A binder that lies against helices must cover their nonpolar side chains while finding partners for the charges and backbone groups around them. The site studied here, on a STAS domain-containing protein from Actinomycetota, posed that problem in a small space: a largely helical surface where arginines and aspartates lay among alanines, a cysteine and aromatic rings. The binder was a nanobody (VHH) of 114 residues. All structures and outcomes below reflect how a structure prediction model saw the interface, and none was measured in a laboratory.

Target sequence: MGMALVHVTRIGTQVVVRLTGELGDAASAELDRAFDEVRVLASSLVAVDLQDVELVEGAGLDFIARLHACWRVKLLNAPTGLRARLASTG

Starting nanobody: DVQLQESGGGLVQAGGSLRLSCAASGSLLDFAVVGWWRQAPGKEREFVARIIDGVIVALADSVKGRFTISIDSAENTLALQMNRLKPEDTAVYYCFAVGRRVYWGQGTQVTVSS

Residues are numbered sequentially along each chain, without an antibody numbering scheme. At the outset, the nanobody's A32, I52 and D53 met the target's R39. Its V33, W37, R50 and F96 gathered around the target's A69 and C70, while V98, G99, R100 and V102 lay along the target's R66. Each design was made from the current lead, initially this starting sequence, and compared with it.

## Design 1: D53L

D53L gave a far poorer predicted binder. In CDR2, D53 had rested against the target's R39 and formed a salt bridge with it. Leucine has a similar size but can neither balance a charge nor accept a side-chain hydrogen bond. The variant could not be placed reliably on the target, suggesting that R39 needed a polar partner here.

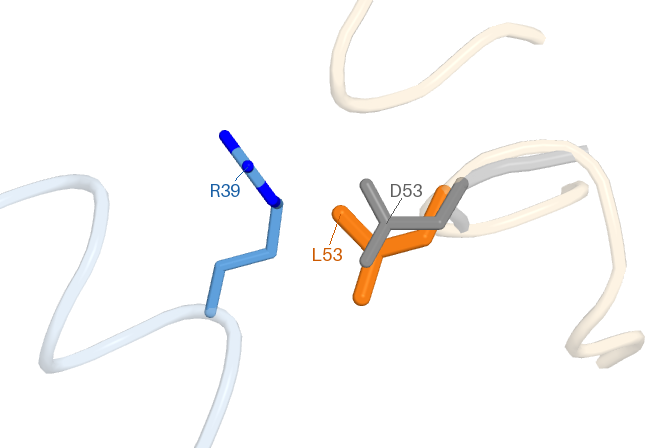
D53L near the target's R39, with the variant laid onto the earlier pose; in the close-ups, old side chains are gray, new ones orange and target residues blue. Each close-up shows one of several predicted models, with close polar atoms joined by dashes; the text goes by what most predictions agree on, which may be fewer bonds.

## Design 2: A32W/F96I

The pair A32W/F96I was far inferior by the score. A32 in CDR1 had touched the target's R39, and F96 in CDR3 had covered its A69. One substitution added a large ring system and the other removed a ring, so crowding and lost packing were both plausible. No dependable pose emerged, and the two effects could not be separated.

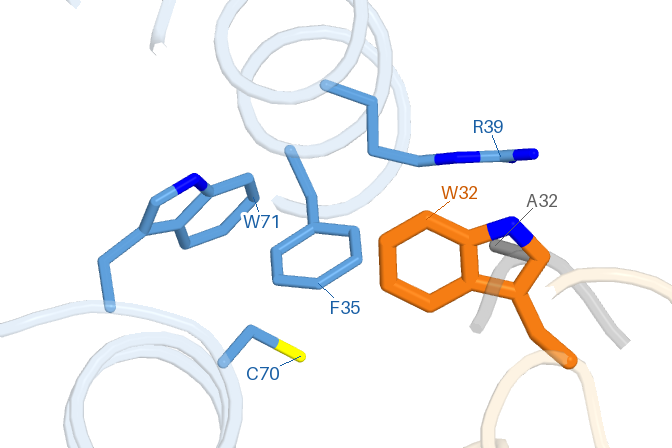
A32W with the target's F35, R39, C70 and W71.

## Design 3: G99E/R101W

Combining G99E/R101W in CDR3 produced a much poorer predicted binder. G99 had hydrogen-bonded through its backbone to the target's R66, while R101 only grazed D62 and R66. The substitutions restricted a flexible glycine, added bulk and made the loop more negative. Any of these might explain why the binding mode became uncertain.

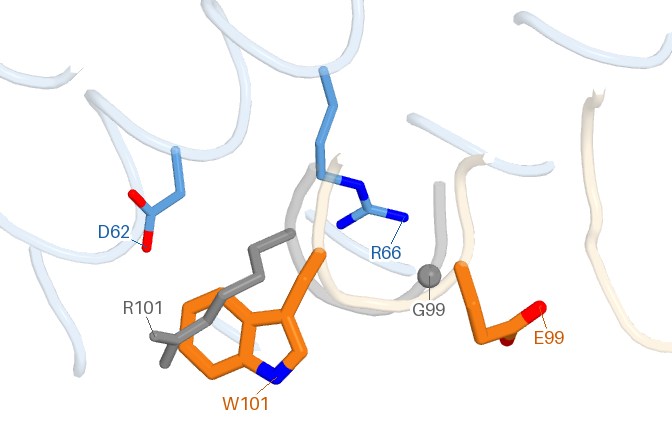
G99E/R101W beside the target's D62 and R66.

## Design 4: G99R

G99R was superior by the score and became the current lead. R99 kept the backbone hydrogen bond to the target's R66 and gained no contact of its own, so its contacts did not explain the improvement. Replacing glycine may have steadied CDR3, although that remained an inference.

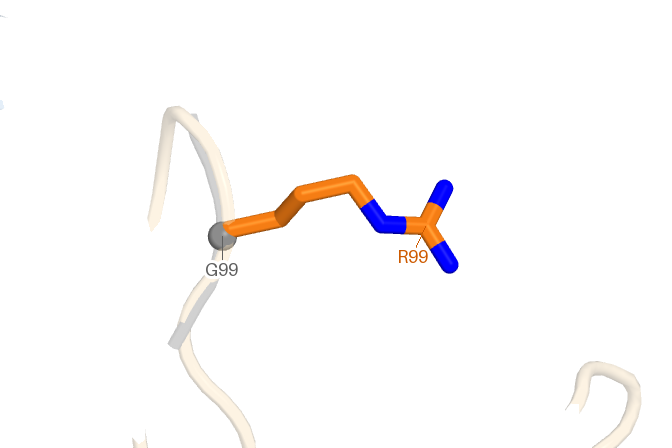
G99R, with no target residue close enough to be drawn.

## Design 5: R99V

With R99V, the nanobody became a far poorer predicted binder and had no well-defined pose. R99 had engaged the target's R66 only through backbone atoms, which valine also has. Valine, however, branches next to the backbone and may have disfavored a loop conformation open to both glycine and arginine.

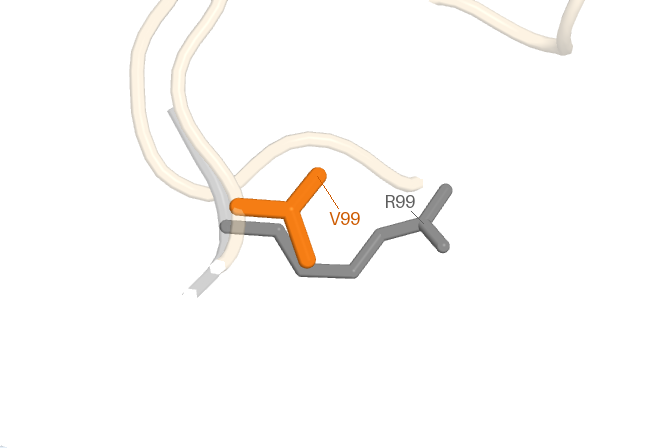
R99V, with no target residue near enough to appear.

## Design 6: R50S

R50S proved far inferior by the score. In the current lead, R50 of CDR2 hydrogen-bonded to the backbone of the target's S43 and C70 and also lay against C70. Arginine suits such a role because it carries several hydrogen-bond donors on a long stalk. Serine was probably too short to reach, and the prediction settled on no clear arrangement.

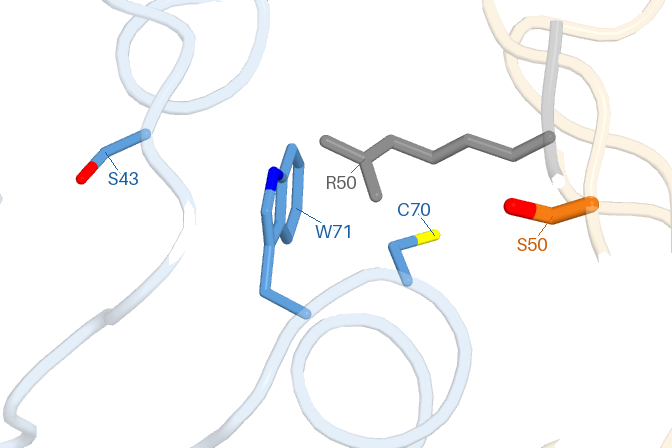
R50S with the target's S43, C70 and W71.

## Design 7: D53S

The substitution D53S made a poorer predicted binder. The salt bridge to the target's R39 gave way to a hydrogen bond from serine. The loss was milder than with leucine in the earlier background, suggesting an order of preference opposite R39: a negative charge first, a neutral polar group next and a hydrocarbon last.

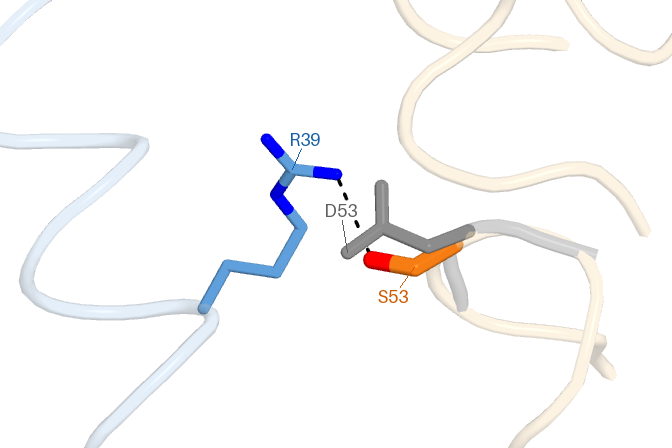
D53S facing the target's R39.

## Design 8: V98L

By the score, V98L was far inferior. V98 in CDR3 had nestled against the target's F35 and R66. Leucine is also nonpolar, but it is one carbon larger and branches farther from the backbone. That so modest a change left no trustworthy pose implied that shape mattered here, beyond hydrophobicity.

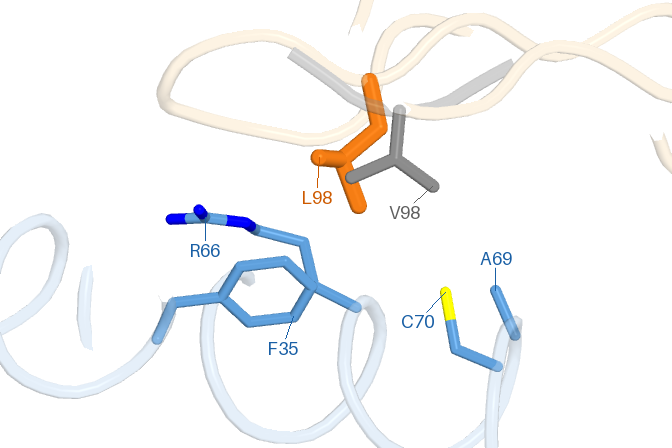
V98L among the target's F35, R66, A69 and C70.

## Design 9: F96Y

F96Y yielded a much poorer predicted binder, with no reliable placement. The ring of F96 had lain on the methyl group of the target's A69. Tyrosine keeps that ring and adds only a hydroxyl, which may have lacked either room or a hydrogen-bond partner at this nonpolar contact.

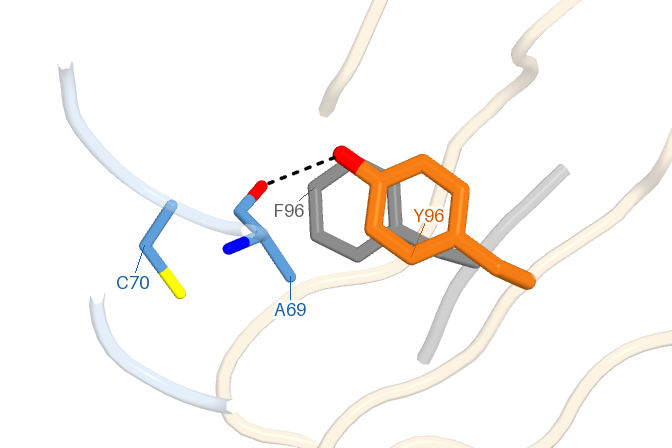
F96Y next to the target's A69 and C70.

## Design 10: R50T

R50T, too, was far inferior by the score. Threonine offers a hydroxyl and a methyl group, but both sit close to the backbone. Like serine, it probably could not span the distance over which R50 had bonded to the target's S43 and C70, and the pose was again uncertain.

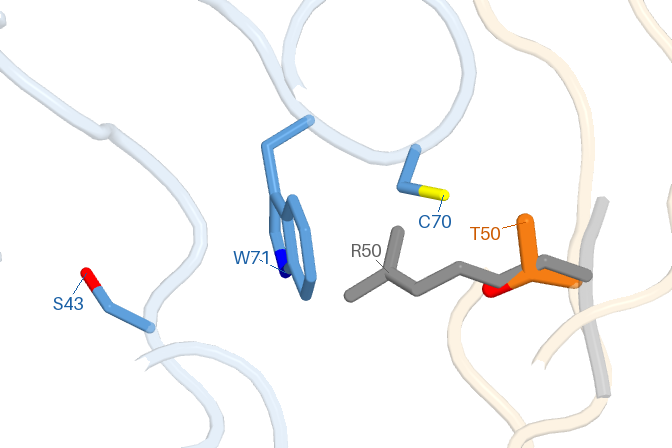
R50T with the target's S43, C70 and W71.

## Design 11: R50L/V98Y

Together, R50L/V98Y gave a far poorer predicted binder. Leucine removed the donors that had reached the backbone of the target's S43 and C70, while tyrosine put a large ring where valine had met F35 and R66. The complex was not convincingly modelled, and this design alone could not assign the loss to either substitution.

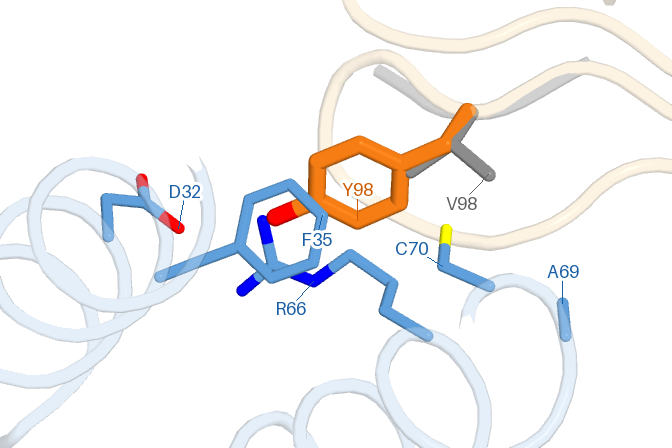
V98Y, laid onto the earlier pose, with the target's D32, F35, R66, A69 and C70.

## Design 12: I52M

I52M made a better predicted binder and was carried forward with G99R. In CDR2, isoleucine had touched only the target's R39, whereas methionine reached both R39 and W71. Its flexible chain and polarizable sulfur suit aromatic neighbors, so the added packing probably accounted for the gain. The binder's R50 lost its hydrogen bond to the target's S43 but kept the one to C70, indicating that the S43 bond was dispensable.

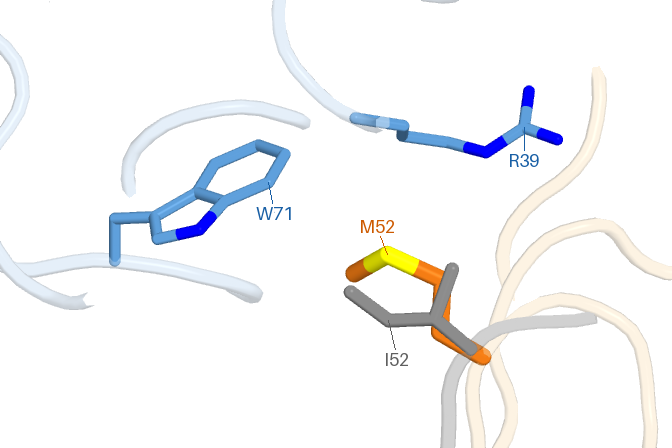
I52M beside the target's R39 and W71.

## Design 13: A32S

A32S was inferior by the score. Serine rested on the target's R39 just as alanine had, so no lost contact accounted for the decline. Its hydroxyl gained no hydrogen bond with the target, and partly burying an unpaired polar group may have carried a cost.

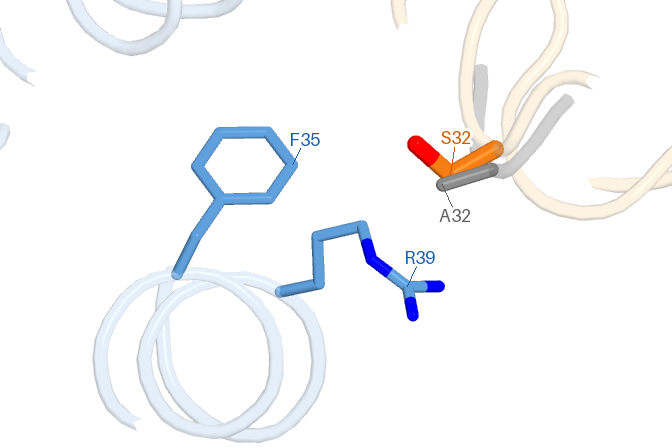
A32S near the target's F35 and R39.

## Design 14: F96V

A much poorer predicted binder resulted from F96V. Valine preserved the nonpolar character of F96 but probably left a gap over the target's A69, and no secure pose was found. Taken with F96Y, this suggested a space closely matched to phenylalanine.

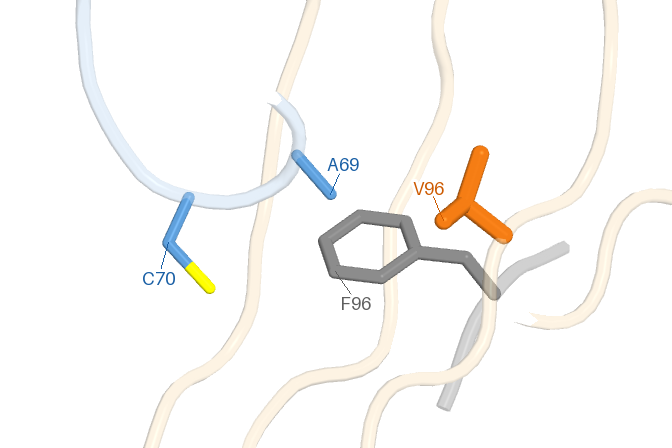
F96V with the target's A69 and C70.

## Design 15: A32P/R100E

The combination A32P/R100E was superior by the score, and both substitutions entered the current lead. Proline kept the contact with the target's R39 and may have stiffened CDR1. In CDR3, E100 retained the backbone hydrogen bond to the target's R66 but gave up the salt bridge that R100 had made with the target's D32.

The design thus improved while losing an ion pair, which the contacts did not explain. A more negative loop might have suited the nearby R66, but neither substitution was tried alone, so neither could be credited.

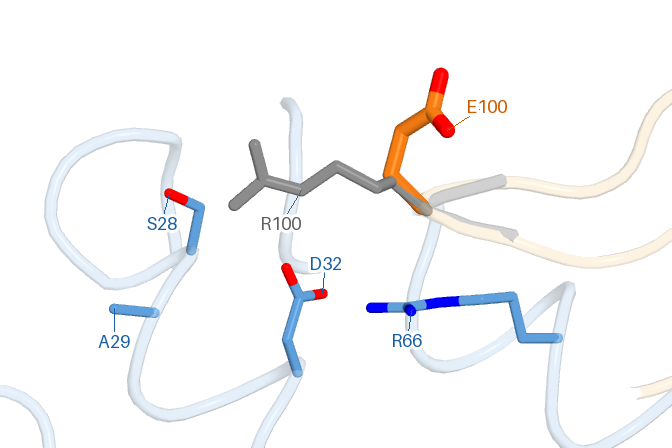
R100E with the target's S28, A29, D32 and R66.

## Design 16: R50E/M52N

R50E/M52N was a far poorer predicted binder, and its position on the target was unresolved. Glutamate cannot normally donate the hydrogen bond that R50 had made to the backbone of the target's C70. Asparagine is shorter and more polar than the methionine that had covered R39 and W71. Either change, or both, could have undermined the CDR2 contacts.

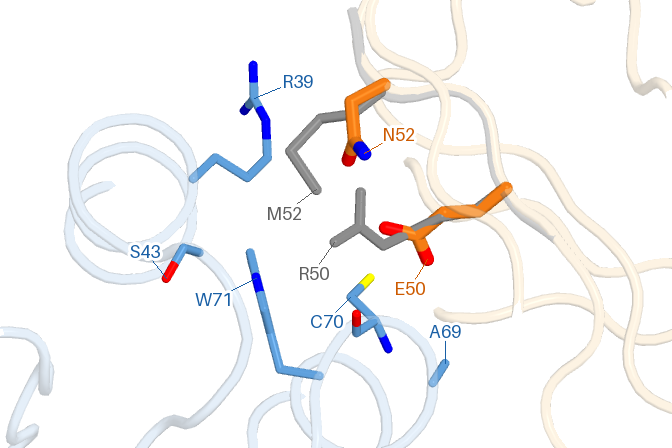
R50E/M52N, laid onto the earlier pose, with the target's R39, S43, A69, C70 and W71.

## Design 17: V98D

The score placed V98D far below the current lead. Aspartate might seem a natural partner for the target's R66, but V98 had made nonpolar contact with that residue and with F35. No credible pose formed, probably because a carboxylate in this spot would have to shed water without adequate compensation.

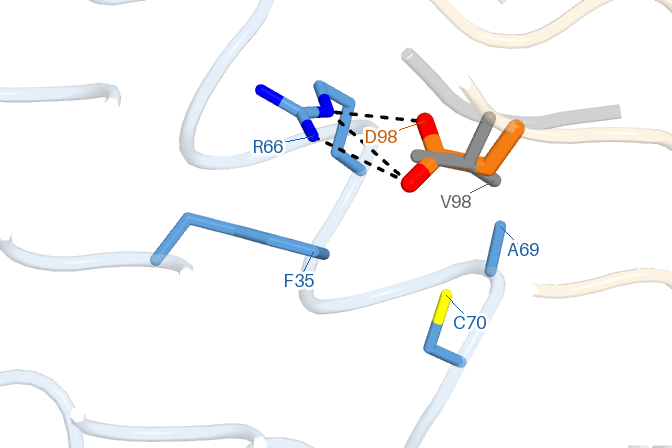
V98D among the target's F35, R66, A69 and C70.

## Design 18: V98Y

On its own, V98Y gave a much poorer predicted binder with an ill-defined pose. A ring could in principle stack with the target's F35 or R66, but the space that valine had filled between them was apparently too small. This substitution might therefore have been enough to account for the loss in design 11.

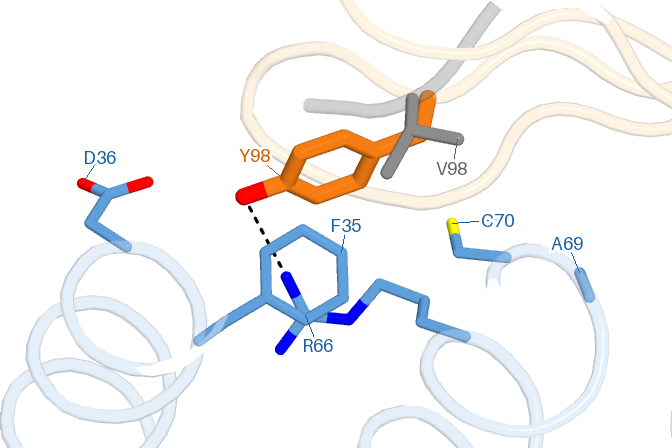
V98Y with the target's F35, D36, R66, A69 and C70.

## Design 19: P32K/R101W

P32K/R101W was far inferior by the score, although a pose was retained. Where proline had touched only the target's R39, K32 also packed against F35 and formed a salt bridge with D36. However, it brought a positive charge close to the target's R39 and R66. W101 lay against the target's D62, as R101 had. Repulsion from the two arginines may have outweighed the new contacts, but a cost from tryptophan could not be excluded.

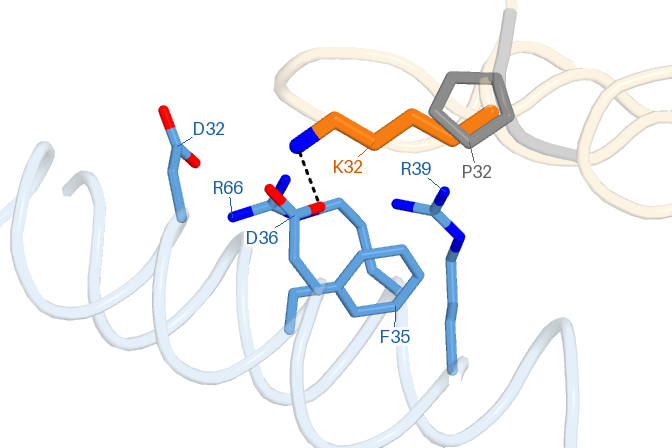
P32K with the target's D32, F35, D36, R39 and R66.

## The final design

The best design overall was design 15, which carried A32P/I52M/G99R/R100E. It was a far better predicted binder than the starting nanobody, and its interface was modelled with confidence.

Final nanobody: DVQLQESGGGLVQAGGSLRLSCAASGSLLDFPVVGWWRQAPGKEREFVARIMDGVIVALADSVKGRFTISIDSAENTLALQMNRLKPEDTAVYYCFAVRERVYWGQGTQVTVSS

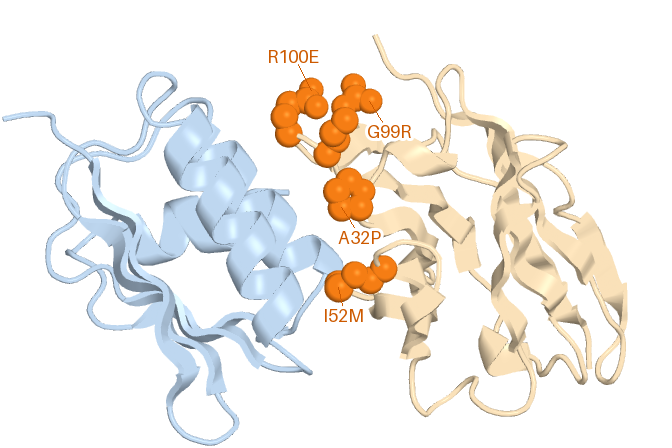
The whole final complex, with the target in pale blue, the binder in pale orange and side chains that differ from the start as orange spheres.

## What the target asked of a binder

The predictions favored a closely fitted nonpolar center, with the binder's F96 on the target's A69 and its V98 against F35 and R66. Both a smaller side chain and an added hydroxyl were disfavored at 96, as were larger or charged side chains at 98. The binder's V33, W37 and V102 completed this patch but were never varied.

Around that center, the predictions favored a long hydrogen-bond donor, R50, reaching the backbone of the target's C70; short polar replacements fared badly. The target's R39 was best served by a carboxylate at binder position 53, a flexible methionine at 52 that also reached W71, and a compact nonpolar residue at 32. Serine at 32 was disfavored, and lysine there was suspect because of the neighboring arginines.

Binder positions 99 and 100 held the target's R66 through their backbone. The predictions favored arginine over glycine or valine at 99, and supported glutamate at 100 only in company with proline at 32. The main things to avoid were altering the fit at 96 and 98, shortening the donor at 50, removing the charge at 53, and adding a salt bridge without regard to the like charges beside it.